The binder covered a largely hydrophobic surface on 2-hydroxychromene-2-carboxylate isomerase from Alphaproteobacteria, formed by several helical segments and their neighbouring loops. All structures and outcomes described here came from computation, and none was measured in the laboratory.

Target sequence: MPTPEKTIDYYYSTRSNFTYIGAARLNAMAKASGRRIVHRPILLSVVMPPIGGMPFGERPTMLRNYSMRDVLRCAEHLGVPLLREPIHHMGPFELPSGIVIAGQRAAARGEAGGVDELSLGVLQALWRDDLDIADKAVVAKLCRDAGFTKPDALIDEALSAGVQAELSRNCQEAIVRGVIGAPTYFVDDEPFYGQDRLDYVERALARR

Starting sequence of the 69-residue minibinder: GKEKIEEFLAKYVDARMLLKDKPKNEKELEYVKDVAKEGKALYEALKDELPDRVIKILEIFIEKVEKLN

The predicted pose of the binder on its target:
């Protein structure tokens, strides 16, 4: 029986600041280890319960304030530019999540384009460049920058029933595997939650 | 056991995604309510076998569905 390909399974929201600040390092680790990143965009509101059992709109101000201070410290330490409050941090999920899935499908078909670069570009567009990642013109440029040659077709695929169904399956799988937030990385079925665990991801990749 | 939980979670994800934009018609509303009923039945049938995470998901989901009434 052939041995399954060893990958890094990557569950994340395309709107997550902590995902953004770790994404370039993850891409470098994948390249250095020779492992392919399997991108599995998810919707955090579907996958995880609210913090402290509160509805999302009633989250304590102290938790939001701590999280913002923490992500800014992490970004400063890593030298990653990060907007404190991008205008478009909230918005529709279908296009940004779907374009990553569509890009991954295109790569599996042998089409030109880098899905790791596309994913990073989506995160940068929101958290560095203050762009609307639900805007088709914005996303088309991100596709071109990542080397995809048919951005309009990729966007149509991103919004297709098939790709949106894969987004749903990613959410189901995340629940089954115990994903508790974004980003979550799996190496050989071992979960690592948070970009601040990337040192341990790197160690796991070295062990094989 | 586990297969029943996974089968329910697929339905839960579909129903929960409908809730993000509120059900747009009677069929979507009925589906969401039916999935909530199935979730309650799953809890009663499996009780102590349900992971805490699934229990919490069920509680939040059922509460949201009940507010649609």
């Amino acid at each position: 029986m052939p041995t399954p390909e060893k990958t890094i399974d990557y569950y994340y929201s395309t709107r997550s600041n902590f995902t953004y600040i770790g994404a370039a390092r993850l891409n470098a680790m994948a390249k250095a280890s020779g492992r392919r990143i399997v991108h599995r965009p998810i919707l955090l509101s579907v996958v995880m319960p609210p913090i402290g059992g509160m509805p999302f709109g009633e989250r304590p101000t102290m938790l939001r304030n701590y999280s913002m201070r923490d992500v800014l410290r992490c970004a400063e330490h890593l030298g990653v530019p990060l907007l404190r409050e991008p205008i478009h941090h909230m918005g529709p999920f279908e296009l940004p999540s779907g374009i990553v899935i569509a890009g991954q499908r295109a790569a599996a078909r042998g089409e030109a384009g880098g899905v790791d670069e596309l994913s990073l570009g989506v995160l940068q567009a929101l958290w560095r460049d203050d762009l609307d990642i639900a805007d088709k013109a914005v996303v088309a440029k991100l596709c071109r920058d990542a080397g995809f040659t048919k951005p309009d077709a990729l966007i149509d695929e991103a919004l297709s029933a098939g790709v949106q169904a894969e987004l749903s399956r990613n959410c189901q799988e995340a629940i089954v595997r115990g994903v508790i937030g974004a980003p979550t990385y799996f190496v050989d079925d071992e979960p690592f939650y948070g970009q601040d665990r990337l040192d341990y991801v790197e160690r796991a990749l070295a062990r094989r | 056991g586990k297969e029943k939980i996974e089968e329910f979670l697929a339905k839960y994800v579909d129903a929960r995604m409908l809730l993000k934009d509120k059900p747009k018609n009677e069929k979507e509303l009925e589906y969401v309510k039916d999935v909530a009923k199935e979730g309650k039945a799953l809890y009663e049938a499996l009780k102590d076998e349900l992971p805490d995470r699934v229990i919490k998901i069920l509680e939040i989901f059922i509460e949201k569905v009940e507010k649609l009434n």

The binder's first helix ran from target Ile175 and Val176, past Val46 and Ser168, to Phe93 and Glu94. Its third helix met target Pro49, Pro50 and Ile175. Each mutant was made from the current lead, initially the starting design, and compared with it.

Changing lysine 20 to isoleucine in the first helix weakened the modelled interaction. The lysine had rested against target Leu43 and Phe93 and hydrogen bonded to Ser45. Isoleucine could not supply that bond, but the mutant could not be placed reliably on the target, so the cause remained uncertain.

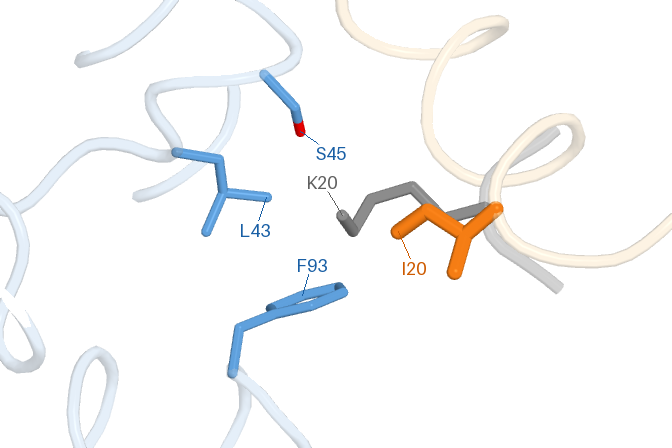
Lysine 20 to isoleucine, overlaid on the earlier pose near target Leu43, Ser45 and Phe93, with the old side chain gray, the new one orange and target residues blue. These views use one predicted model apiece and draw its polar contacts as dashes; the text goes by what most predictions agree on, which may be fewer bonds.

The mutant carrying aspartate 21 to lysine was predicted to bind far more tightly. The aspartate had put a negative charge beside target Glu94, whereas the lysine laid its long side chain against Phe93. Relief of repulsion, together with this contact, probably explained the gain. Elsewhere, binder Arg53 gained a hydrogen bond to the backbone of target Ile175, and binder Lys56 left target Pro49. This mutant became the current lead.

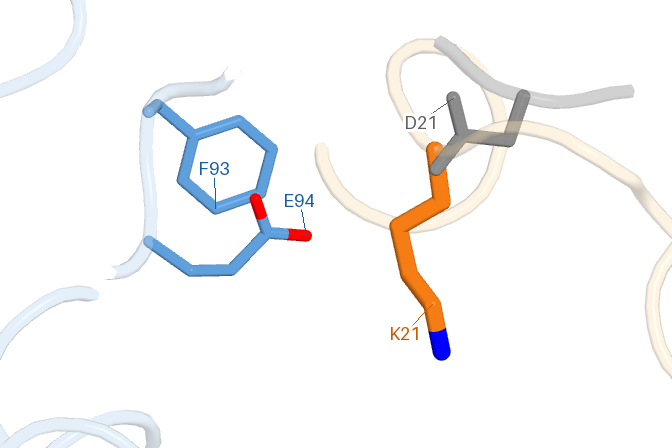
Aspartate 21 to lysine, beside target Phe93 and Glu94.

Arginine 16 to histidine and lysine 20 to isoleucine, made together, strengthened the modelled interaction. Both first-helix positions gave up hydrogen bonds to target Ser45, and position 20 lost target Leu43. However, His16 stayed against target Val46 and Ile20 against target Phe93, while binder Tyr12 and Lys21 gained contacts with target Val46 and Glu94, respectively. Both substitutions were carried forward. Ile20 had been unfavourable in the starting design, but neither was tested alone in this background, so the credit belonged to the pair.

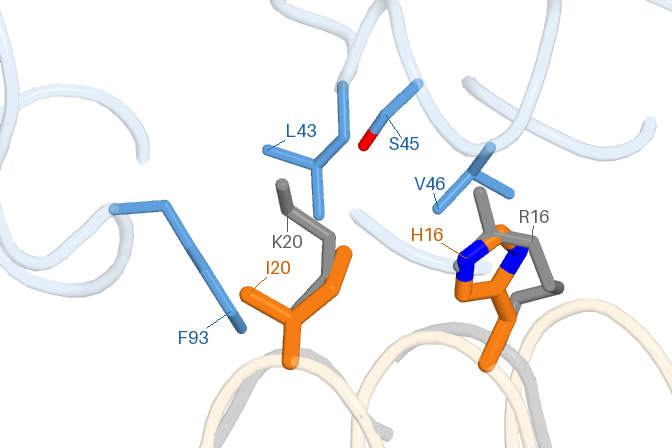
Arginine 16 to histidine and lysine 20 to isoleucine, with target Leu43, Ser45, Val46 and Phe93.

With isoleucine 57 to methionine in the third helix, the binder was predicted to bind worse. The branched isoleucine had sat against target Ile175, while the flexible methionine only grazed Pro49 and Pro50. Hydrophobic character alone was apparently not enough.

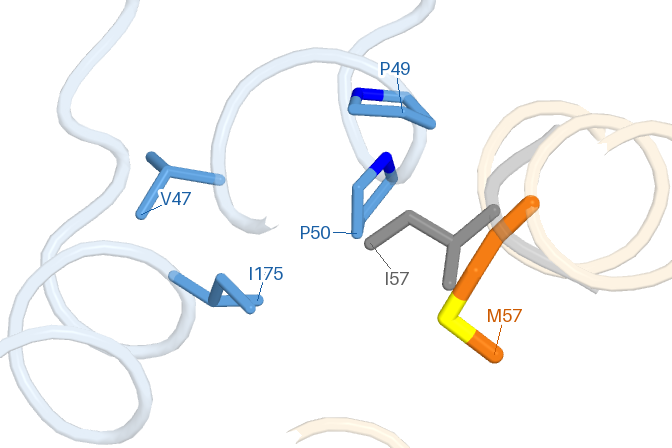
Isoleucine 57 to methionine, among target Val47, Pro49, Pro50 and Ile175.

The modelled interaction got weaker on changing methionine 17 to histidine. This first-helix methionine had touched target Phe93, Leu167 and Ser168, but the more polar histidine reached only Leu43. Binder Ile20 and Lys21 also lost contact with target Phe93. A new salt bridge from binder Lys21 to target Glu94 seemingly could not offset the lost packing.

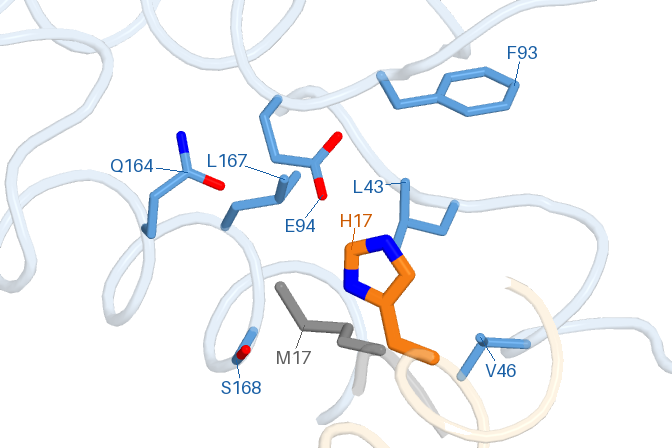
Methionine 17 to histidine, with target residues including Leu43, Phe93, Leu167 and Ser168.

Arginine 53 to valine gave a mutant predicted to bind more weakly. From the third helix, the arginine had hydrogen bonded to the backbone of target Val47 and Val179 and lain against Pro49, Ile175 and Gly178. Valine made no lasting contact, presumably because it lacked both the reach and the hydrogen bond donors.

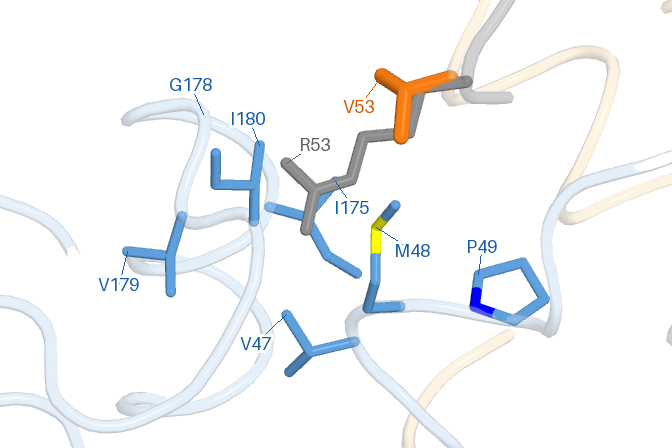
Arginine 53 to valine, with target residues including Val47, Pro49, Ile175 and Val179.

Changing leucine 9 to histidine in the first helix made predicted binding worse. Either side chain touched target Ile175, though a polar ring probably suited that aliphatic partner less well. Binder Arg53 also lost its contact with target Ile175 and exchanged its hydrogen bonds to the backbone of Val47 and Val179 for bonding to that of Val176.

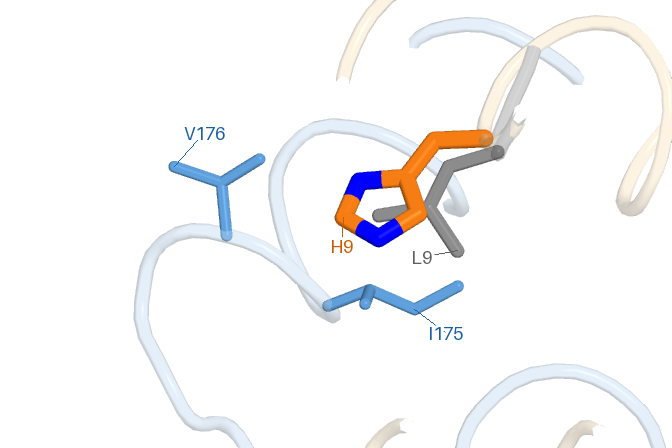
Leucine 9 to histidine, beside target Ile175 and Val176.

A mutant combining lysine 21 to histidine with isoleucine 60 to tyrosine was predicted to bind far more weakly. His21 still touched target Phe93 and Glu94 and hydrogen bonded to the latter. In the third helix, position 60 moved from target Pro50 to Pro49 and hydrogen bonded to target Glu58, while binder Arg53 left target Gly178. Lost positive charge or added bulk might have outweighed the new bonds, but the substitutions could not be judged separately.

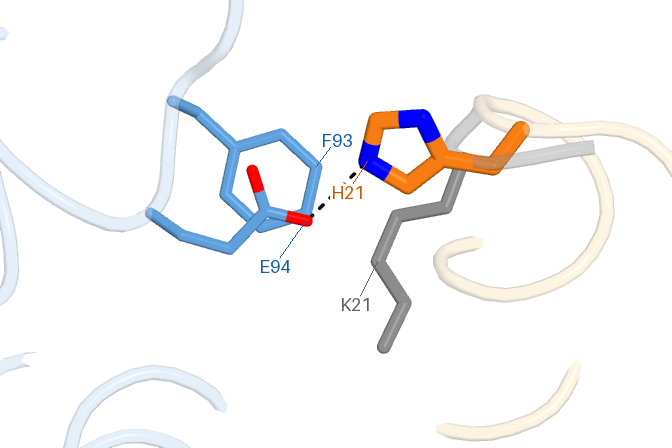
Lysine 21 to histidine, beside target Phe93 and Glu94.

After histidine 16 to leucine, the modelled interaction became much weaker. Leucine retained the contact with target Val46, so the cost may have been indirect. Binder Tyr12 no longer nestled against target Val46 and Ile175, and binder Arg53 lost its hydrogen bond to target Val47. New contacts from binder Met17 to target Leu43 and binder Ile57 to target Pro50 apparently did not compensate.

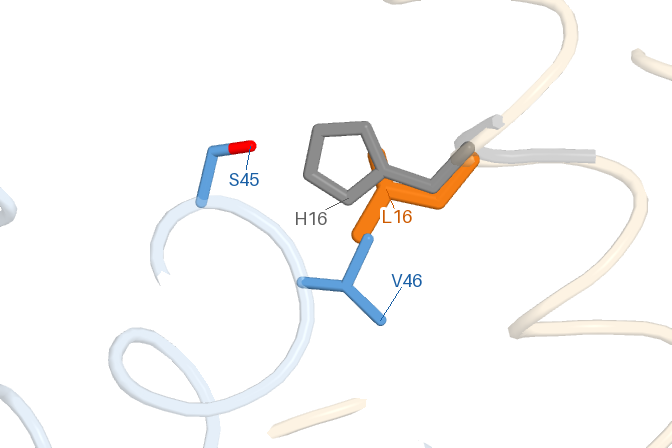
Histidine 16 to leucine, next to target Ser45 and Val46.

Methionine 17 to tyrosine produced a mutant predicted to bind far worse. Tyrosine kept target Phe93, Leu167 and Ser168 as partners and added Leu43 and Val46. Binder Lys21 traded packing against target Glu94 for a salt bridge, and binder Ile60 lost target Pro50. The contacts did not readily explain so large a decline, although a rigid ring, as with histidine, may have fitted less well than flexible methionine.

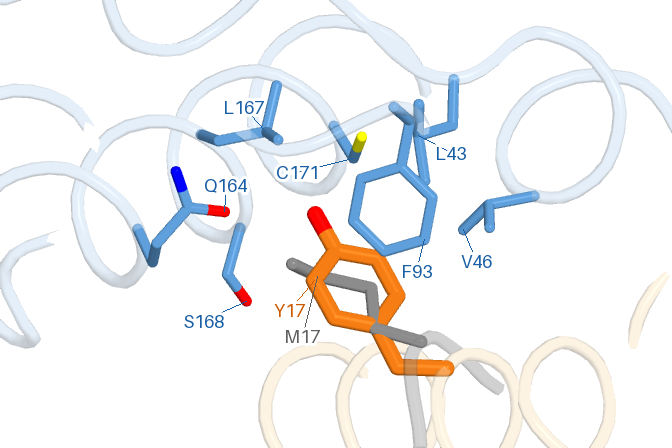
Methionine 17 to tyrosine, with target residues including Leu43, Val46, Phe93, Leu167 and Ser168.

In a binder loop, leucine 50 to aspartate weakened the modelled interaction. Neither residue touched the target consistently, and a new contact between binder Leu9 and target Gln172 did not explain the result. Replacing a hydrophobic side chain with a charged one may have disturbed the binder's own fold.

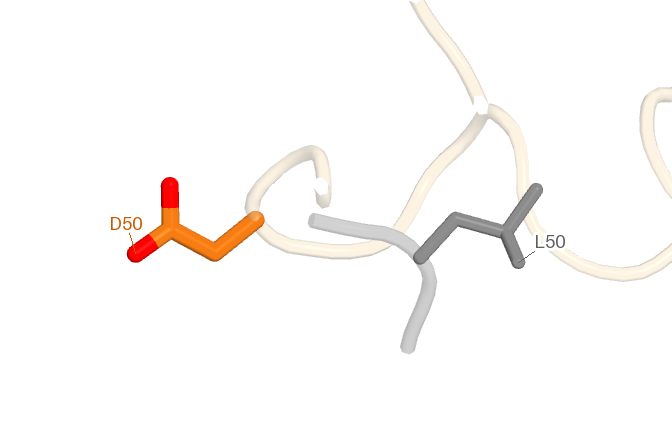
Leucine 50 to aspartate, with the old binder overlaid on the new pose and no target residue near enough to draw.

Tyrosine 12 to valine left predicted binding essentially unchanged. The first-helix tyrosine had hydrogen bonded to the backbone of target Val46 and leaned against Val46 and Ile175, whereas valine made no persistent contact. Binder Met17 gained target Leu43, and binder Val13 lost target Cys171. These changes did not explain the tolerance, and the current lead kept its tyrosine.

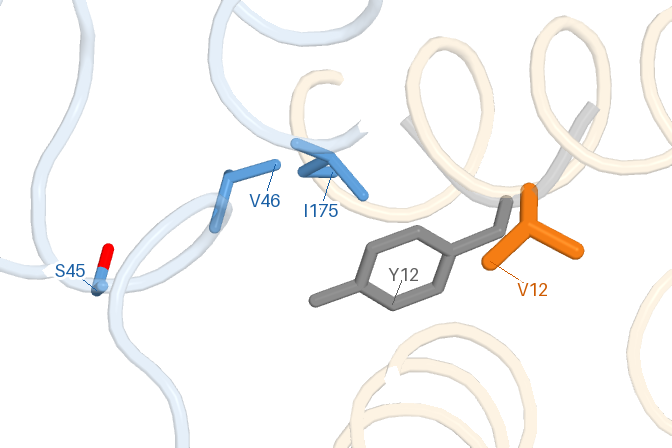
Tyrosine 12 to valine, near target Ser45, Val46 and Ile175.

With leucine 58 to isoleucine in the third helix, the binder was predicted to bind better. Neither side chain engaged the target steadily, and the only contact change was that binder Arg53 left target Gly178. Altered packing within the binder was a possible cause, but the contacts offered no explanation. This mutant became the current lead.

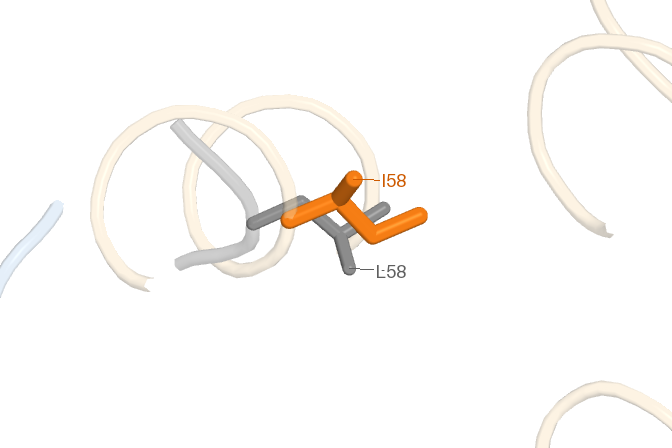
Leucine 58 to isoleucine, with no target residue near enough to draw.

In this new background, tyrosine 12 to valine made the modelled interaction weaker. The tyrosine's contacts again disappeared, as did that between binder Val13 and target Cys171. This time the binder also shifted on the target, and its Arg53 lost the hydrogen bonds to target Val47 and Val179. The tyrosine's value thus seemed to depend on the surrounding sequence.

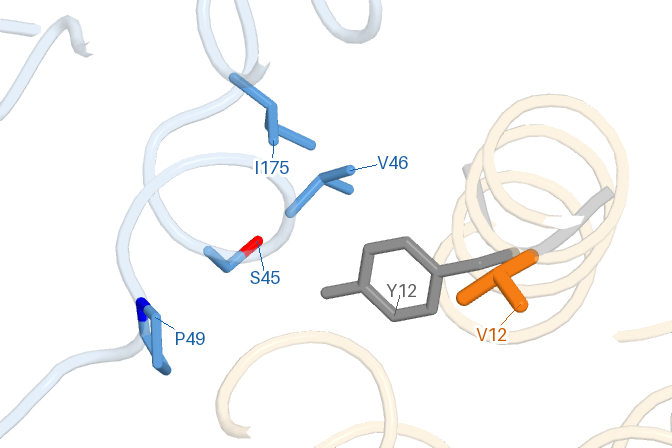
Tyrosine 12 to valine, near target Ser45, Val46, Pro49 and Ile175.

The mutant with lysine 21 to glutamate was predicted to bind more weakly. Glutamate preserved the contact with target Phe93 but returned a negative charge to the neighbourhood of Glu94. Together with the earlier aspartate, this suggested that charge mattered here beyond packing alone.

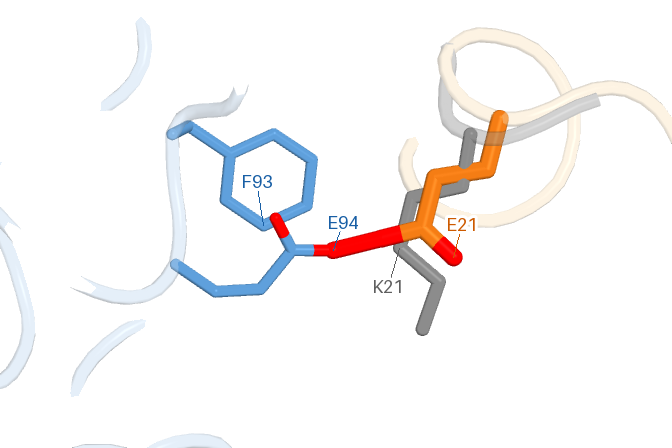
Lysine 21 to glutamate, beside target Phe93 and Glu94.

Changing isoleucine 57 to valine made predicted binding far worse. Although only one carbon smaller, valine lost target Ile175 and merely brushed Pro49. Methionine had lost the same partner, so this position appeared to need both the length and the shape of isoleucine.

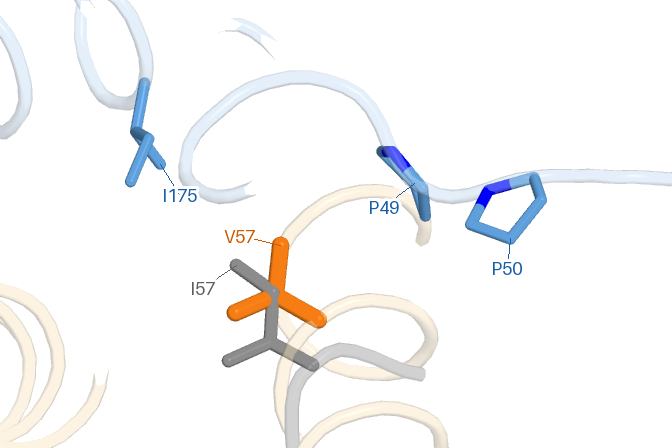
Isoleucine 57 to valine, near target Pro49, Pro50 and Ile175.

The best design overall carried arginine 16 to histidine, lysine 20 to isoleucine, aspartate 21 to lysine and leucine 58 to isoleucine. It was predicted to bind far more tightly than the starting design, and its interface was modelled with confidence.

Its sequence was: GKEKIEEFLAKYVDAHMLLIKKPKNEKELEYVKDVAKEGKALYEALKDELPDRVIKIIEIFIEKVEKLN

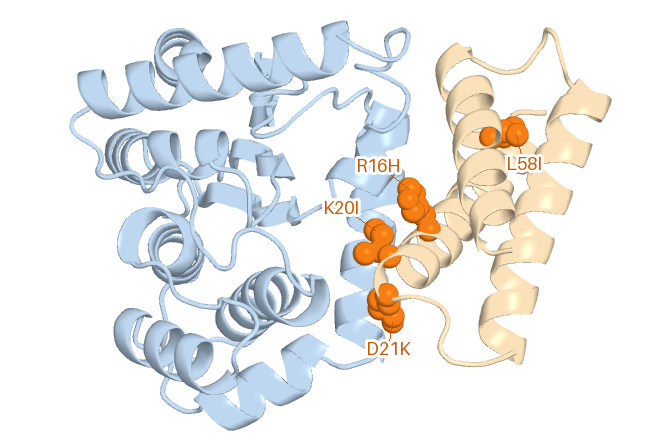
The whole final complex, with the target pale blue, the binder pale orange and the side chains that differ from the start as orange spheres.

The predictions favoured a binder that met target Ile175 with aliphatic side chains, leucine at position 9 and especially isoleucine at 57, and placed a flexible methionine at 17 against target Phe93, Leu167 and Ser168. They also favoured lysine at 21 beside target Glu94 and arginine at 53 to hydrogen bond with the target backbone. Near target Val46, the preferred binder residues were Tyr12 and His16, the latter accompanied by Ile20 against target Phe93. Away from the interface, leucine at 50 and isoleucine at 58 fared best. The choices to avoid were an acidic residue at 21, aspartate at 50, rings at 17, histidine at 9, leucine at 16, valine at 53, and a shorter or unbranched side chain at 57.